The target is a bacterial dTTP/UTP pyrophosphatase, an enzyme that cleaves pyrophosphate from these nucleotides.

Target sequence: MMPDQPATACPLVLASASPRRAALLAQIGVIPALTLATDIDETPLKGEVPLKGEVPRLLSRRLAQGKADTAIRVLREQSDAPLAAPFILAADTVVAVGRRALPKAETEAEARQCLTLLSGRRHHVWTTVVVIAPDGKRAERIVESAVTFNRMTDLQQEAYIASGEWRGKAGGYAIQGLAAAYIRFLSGSYSNVVGLPLFETAQLLRGLGFRSL

Starting design, a 69-residue minibinder: SAIEESRERLRRVPTMTAKEFRRAQFRNFRAVLAATSPEESLELRRISLLMQLAEAQKQGDDFSIEEFQ

This is the structural model for those sequences.
Amino acid sequence: MMPDQPATACPLVLASASPRRAALLAQIGVIPALTLATDIDETPLKGEVPLKGEVPRLLSRRLAQGKADTAIRVLREQSDAPLAAPFILAADTVVAVGRRALPKAETEAEARQCLTLLSGRRHHVWTTVVVIAPDGKRAERIVESAVTFNRMTDLQQEAYIASGEWRGKAGGYAIQGLAAAYIRFLSGSYSNVVGLPLFETAQLLRGLGFRSL
Amino acid sequence: SAIEESRERLRRVPTMTAKEFRRAQFRNFRAVLAATSPEESLELRRISLLMQLAEAQKQGDDFSIEEFQ
């Protein structure tokens, strides 16, 4: 029988600047060769604004696909030598109350608005993951979790805002921090709420031939 | 060596501009692509992640480094 040599693993590019997504990938043994910010050519709000009639589920899909496409364009534009085609992984996370997508909070006023909407309420977190193999095959999953906040008093909301953990977070909160003290129920995966559903991500990678899973 | 060069780039991340950081990221990516052993590839990829963490900390993200280890 001829020995099979394992192929050198094809590298993965994470099309996200989020250290949380990189950490989540590391939990399942996937270490990206490059973490690439994909919003350089866009205004901060352009890709995050819903299109007419676009529900949060489809918004997350469009944004994740856009990040993947941007990563491909950026990699192609590296001019000094051809880059070997990597696996590309992109994700986008949308926090939703019904059909309303909550923003990524950048100001205290935005964070306060998010907490007012989420306090005492069940809401949904949608993350779409897109994987593109070196041969150009694509696969994606749209993943839903539900999160229930206990009612927060005004003092509790202001203390959370003072912590700063809301800054730059979809829905104005981070489940992995102080907000956990106000979350009484989670349906679906924790990693999906953080920003990358690890079970589905592993399935996509295995299905497209990524060797380490 | 490629690993020594990548560690030097990592040390400089706190003082890099955004354009310098993007250039350093791609230099590291090319080093990963050129790695001749799995051990070299893994170390270069770990350095790449540490570079990303250092850049995030520079921008005020208080993400814990323990989550990479």

The site centres on the target's Ala33 and the strand from Leu34 to Leu36. To one side lies a hydrophobic patch that includes Val13, Leu75, Leu83 and Pro86, and to the other a helix carrying Pro19, Arg20 and Ala23. The binder's second helix covers the patch, its third runs from Ile31 toward Pro19, and its tail rests against the target helix.

All structures and binding effects here come from computation rather than measurement. Each round edits the working design, the best so far, and is judged against it.

Round 1 is Ser48Ala+Gln52Phe. Introduce this pair and what you get is a large decline in predicted binding. Both original side chains, on the third helix, hydrogen-bond to the target's backbone, Ser48 at Ala33 and Gln52 at Ala17. Neither replacement can do so, and no reliable bound arrangement emerges. Losing both bonds together may be the cause, and the starting design stays in place.

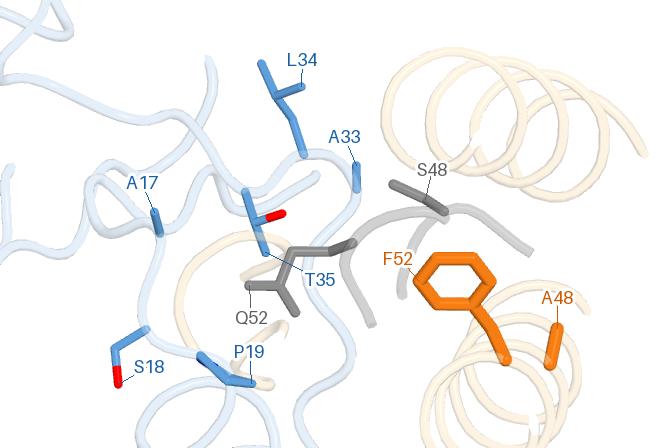
Ser48Ala+Gln52Phe laid onto the starting pose near target Ala17, Ala33 and Thr35, with old side chains gray, new ones orange and target residues blue. The close-ups each come from a single predicted structure, whose polar contacts are dashed; the text counts only contacts that most of the models share.

In round 2, Ser6Ala+Gln52Phe is likely an improvement in binding. Position 6, on the first helix, makes no lasting target contact as either residue. Phe52 gives up the hydrogen bond but keeps contact with Thr35 and spreads its ring over Ala17, Ser18 and Pro19, a suitable surface for a flat, nonpolar group. The binder's Leu53 also reaches Pro19 and Phe68 reaches Ala26, while Leu49 leaves Pro32. The broader packing plausibly explains the gain, although neither edit is tested alone. Both enter the working design.

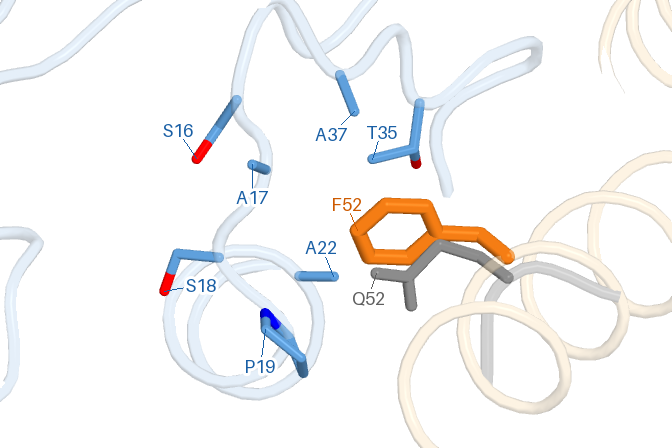
Gln52Phe beside target Ala17, Ser18, Pro19 and Thr35.

Round 3 tries Ser48Ala+Phe52Asn. Bearing these substitutions, the binder is predicted to bind with about the same strength. Ala48 only grazes the target's Ala33, while Asn52 trades the ring's packing for a restored hydrogen bond to the Ala17 backbone, and several peripheral contacts shift. Read alongside round 1, this suggests that the third helix needs a backbone hydrogen bond from either position 48 or position 52. The working design keeps Ser48 and Phe52.

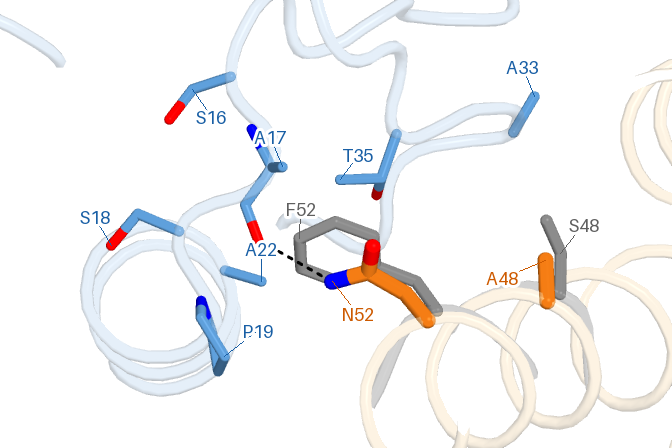
Phe52Asn+Ser48Ala with target Ala17, Pro19, Ala33 and Thr35.

In round 4, Arg45Ala+Ile65Leu makes for an essentially unchanged binder in the prediction. Arg45, on the third helix, hydrogen-bonds to the target's Ile31 backbone and lies against Ile31, Pro32 and Ala33, whereas alanine touches only Ile31. Position 65 in the tail has no steady partner before or after. Arg45 thus appears dispensable despite its contacts, though the edits are not kept.

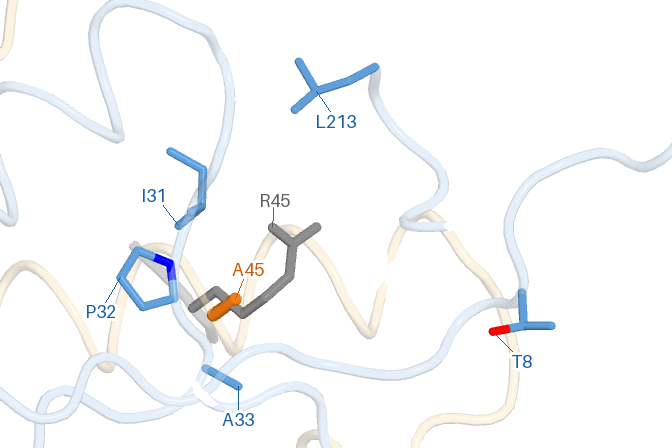
Arg45Ala next to target Ile31, Pro32 and Ala33.

Round 5 introduces Phe29Leu, and the result is a steep fall in predicted binding. Phe29 projects from the second helix into the patch formed by the target's Val13, Ala33, Leu34 and Leu83. Leucine is also hydrophobic, yet the variant finds no dependable pose. The patch probably needs the ring's size and flat shape, so Phe29 stays.

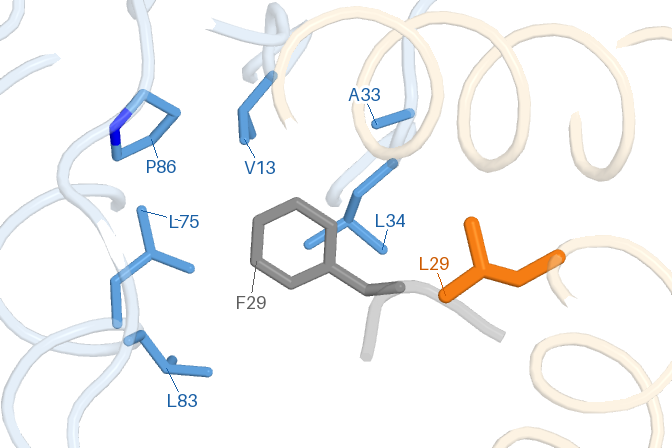
Phe29Leu placed on the working design's pose among target Val13, Ala33, Leu34 and Leu83.

In round 6, Ala35Val+Leu53Arg is likely a major setback for binding. The binder's Ala35, in a loop, just brushes the target's Ala7, and Leu53 on the third helix rests on Pro19. The variant cannot be placed with confidence. A charged arginine may suit the proline surface poorly, or a branched valine may strain the loop. The two effects cannot be separated, and both edits are dropped.

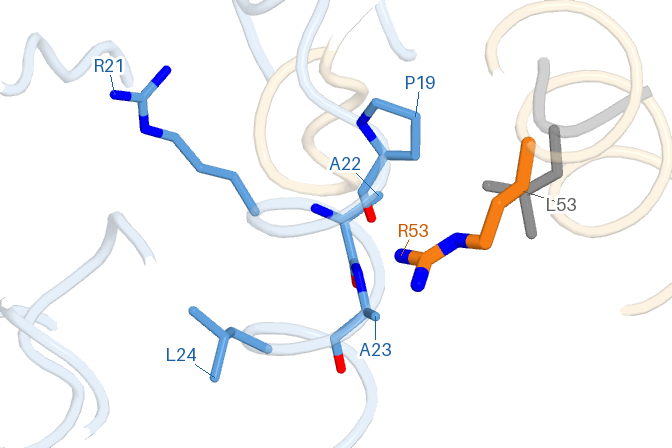
Leu53Arg overlaid on the working design's pose near target Pro19, Arg21 and Ala22.

Round 7 tests Phe29Ile. With this substitution, the binder is expected to bind far less strongly. No convincing complex replaces the one in which the ring meets the target's Val13, Ala33, Leu34 and Leu83. Isoleucine branches close to the backbone and, like leucine, presumably leaves part of the patch unfilled. Phe29 is retained.

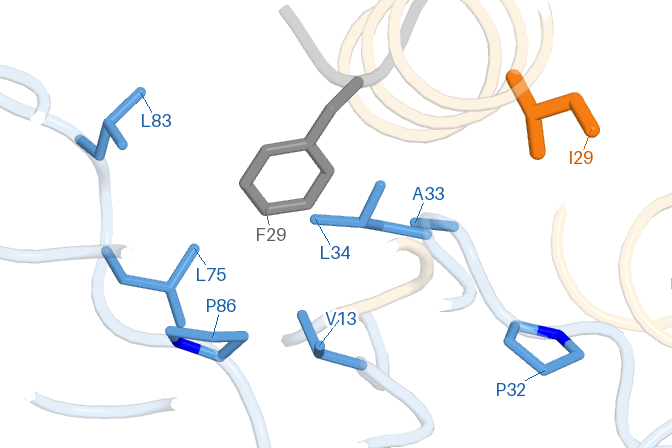
Phe29Ile set into the working design's pose beside target Val13, Leu34 and Leu83.

In round 8, Arg22Ile+Gln25Leu makes for a much worse predicted binder. On the second helix, Arg22 lies along the target's Leu36 and hydrogen-bonds to the Ala37 backbone, while Gln25 lies along Leu34 and bonds to the Thr35 backbone. The variant has no well-defined pose and is discarded. Aliphatic side chains cannot satisfy the polar groups of a strand edge, which may explain the loss, though either edit could be responsible.

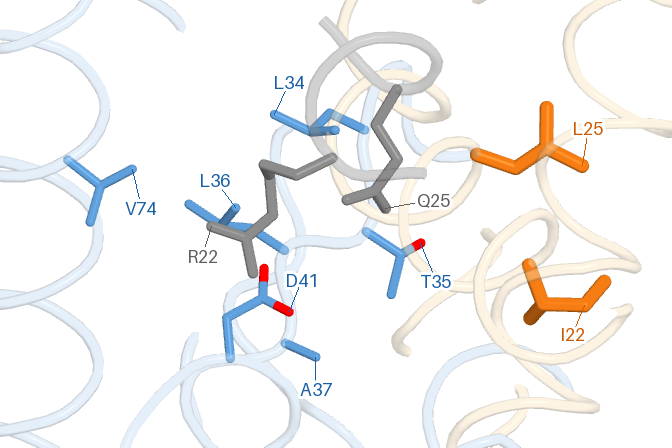
Arg22Ile+Gln25Leu laid onto the working design's pose along target Leu34, Thr35, Leu36 and Ala37.

Introduce Phe68Tyr in round 9 and what you get is no real shift in predicted binding. Phe68, near the end of the tail, covers the target's Ala23 and Ala26, and tyrosine keeps only Ala23. This edge of the interface seems to accept a hydroxyl without benefiting from it, and Phe68 remains.

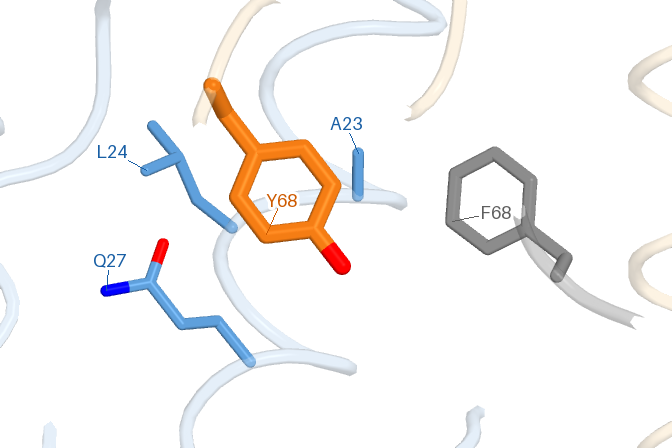
Phe68Tyr near target Ala23, Leu24 and Gln27, with the old binder laid onto the new pose.

In round 10, Leu33Ile+Leu42Val is likely a severe setback for binding. The binder's Leu33, on the second helix, contacts the target's Pro11, and Leu42 on the third scarcely reaches Ile31. Such modest contacts do not explain why the variant loses a credible pose. Both replacements are beta-branched and less favorable in helices, so the binder's own fold may suffer. Neither is adopted.

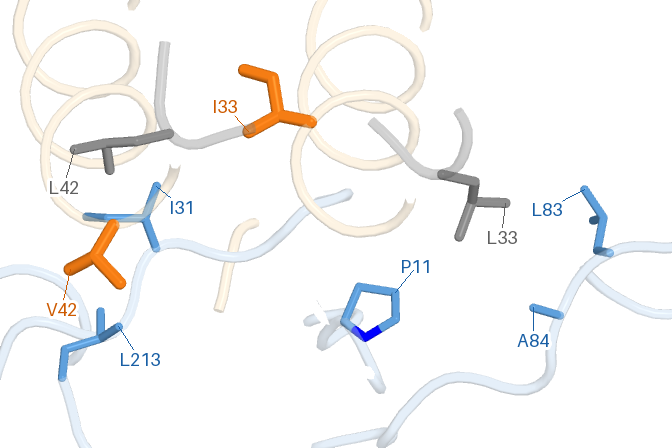
Leu33Ile+Leu42Val placed on the working design's pose near target Pro11, Ile31 and Leu83.

Round 11 brings Phe52Tyr+Phe63Leu. Bearing this pair, the binder is modelled as binding much less strongly. Phe52 and the tail's Phe63 both lean on the target's Pro19, and after the edits the binder's placement is uncertain. The added hydroxyl might crowd the loop around Ala17, or leucine might cover the proline less well. With the cause unresolved, both phenylalanines stay.

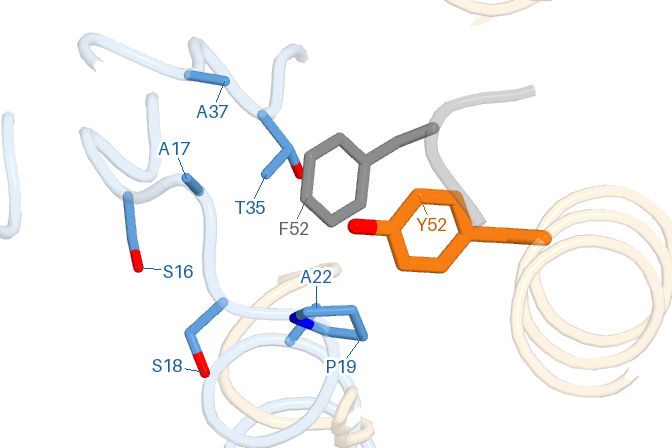
Phe52Tyr overlaid on the working design's pose by target Ala17, Ser18, Pro19 and Thr35.

In round 12, Leu42Arg leaves predicted binding much as it was. In place of leucine's faint contact with the target's Ile31, arginine forms a salt bridge with Asp4. Meanwhile the bridge between the binder's Asp61 and the target's Arg20 disappears. The two may cancel, or an exposed ion pair may simply add little. The edit is not carried forward.

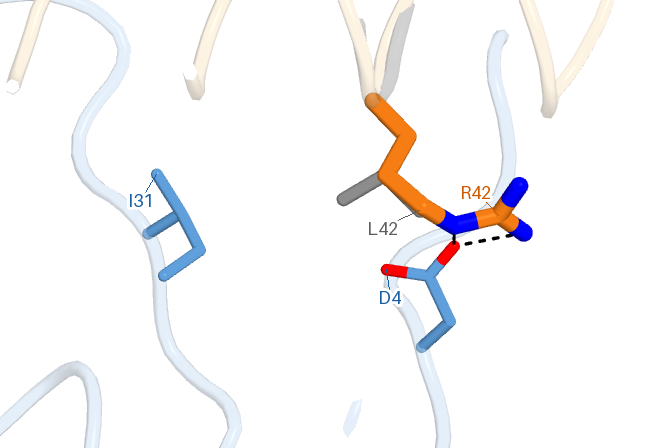
Leu42Arg with target Asp4 and Ile31.

Introduce Ser64Asp in round 13 and what you get is an improvement in predicted binding. Neither residue at this tail position holds a steady contact with the target, so the contacts offer no explanation. The extra negative charge might favor the tail's approach to the target's Arg20 and Lys169, or steady its shape. Asp64 joins the working design.

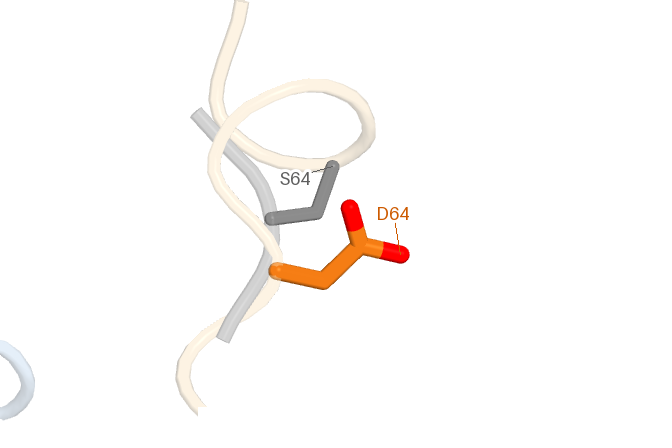
Ser64Asp, with no target residue close enough to be drawn.

In round 14, Phe29Met+Asp62Asn is likely a setback for binding. Methionine keeps the ring's contacts with the target's Val13, Leu34 and Pro86 but loses Ala33. In the tail, neutral Asn62 gives up the salt bridges that Asp62 makes with Arg20 and Lys169, while Phe68 picks up Ala22. The pose survives, perhaps because flexible methionine follows the patch better than leucine or isoleucine. Either edit could account for the decline, and neither is kept.

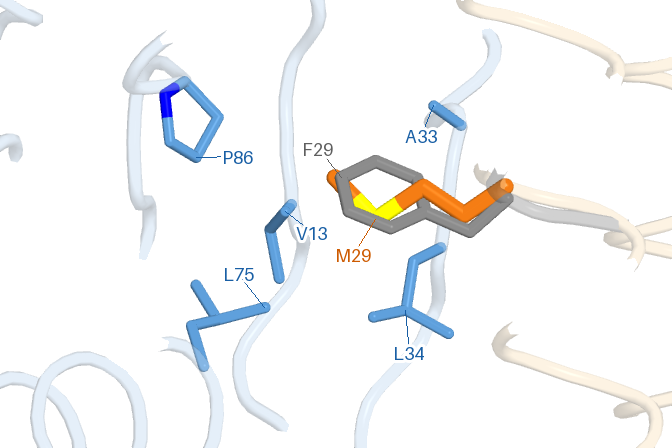
Phe29Met among target Val13, Ala33, Leu34 and Pro86.

Round 15 pairs Phe29Val+Arg45Ile. Bearing these edits, the binder is predicted to bind far more weakly, with no trustworthy pose. They remove the ring from the target's Val13 and Leu34 and the hydrogen bond from Ile31. Since position 45 tolerates alanine and position 29 fares badly with branched side chains, the small valine is the likelier cause, although Ile45 is not tested alone. The working design stands.

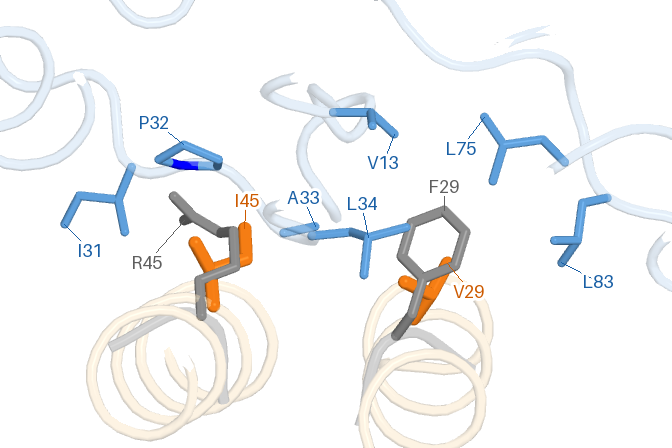
Phe29Val+Arg45Ile near target Val13, Ile31, Ala33 and Leu34.

In round 16, Arg30Ser makes for a much worse predicted binder. Arg30, on the second helix, lays its long side chain against the target's Leu83, and with serine no clear pose is found. That contact also lapses in round 3 at no evident cost, so it is probably not the whole explanation. Arginine may additionally support the helix or complement the target's Asp80, and it is retained.

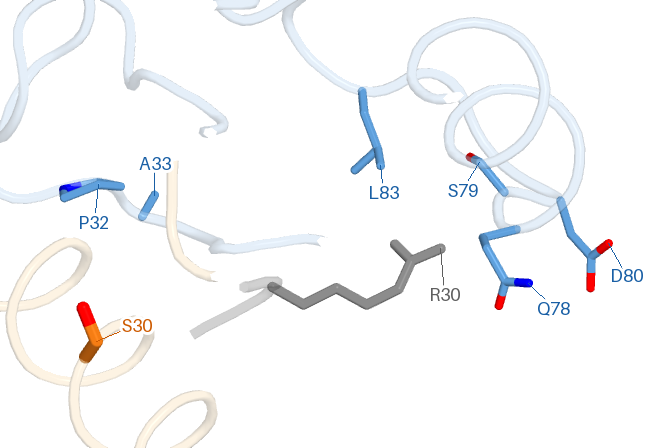
Arg30Ser laid onto the working design's pose near target Gln78, Asp80 and Leu83.

The best design overall is the one from round 13, which carries Ser6Ala+Gln52Phe+Ser64Asp. It has a confidently modelled interface and is predicted to bind better than the starting design.

Final sequence: SAIEEARERLRRVPTMTAKEFRRAQFRNFRAVLAATSPEESLELRRISLLMFLAEAQKQGDDFDIEEFQ

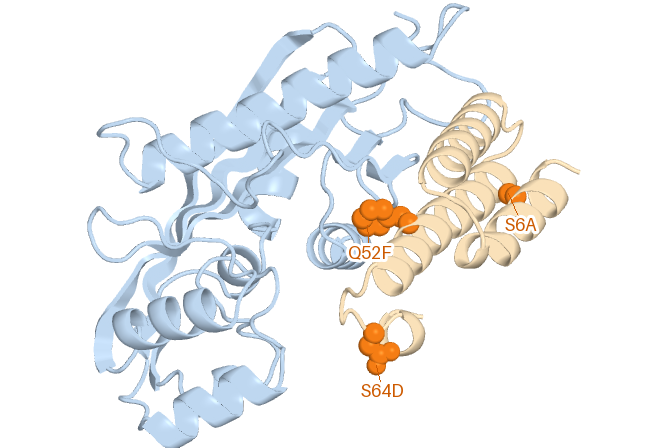
The whole final complex, with the target pale blue, the binder pale orange and the side chains that differ from the start as orange spheres.

Against this target, the predictions favor phenylalanine at binder position 29 to fill the patch around Val13 and Leu34, flanked by the unedited Phe26 and by arginine at 30. Along the target's strand they favor side chains able to hydrogen-bond to backbone, as Gln25 and Ser48 do, with Arg22 lying over Leu36. Around Pro19 they favor the nonpolar cover of Phe52, Leu53 and Phe63, although asparagine at 52 does about as well when paired with Ala48. They also favor an acidic tail, with Asp61 facing Arg20, Asp62 facing Arg20 and Lys169, and Asp64 alongside. Binder positions 42, 45, 65 and 68 accept at least some change. The predictions argue against branched aliphatic residues at 29, serine at 30, making 22 and 25 both hydrophobic, and removing hydrogen bonding from 48 and 52 together.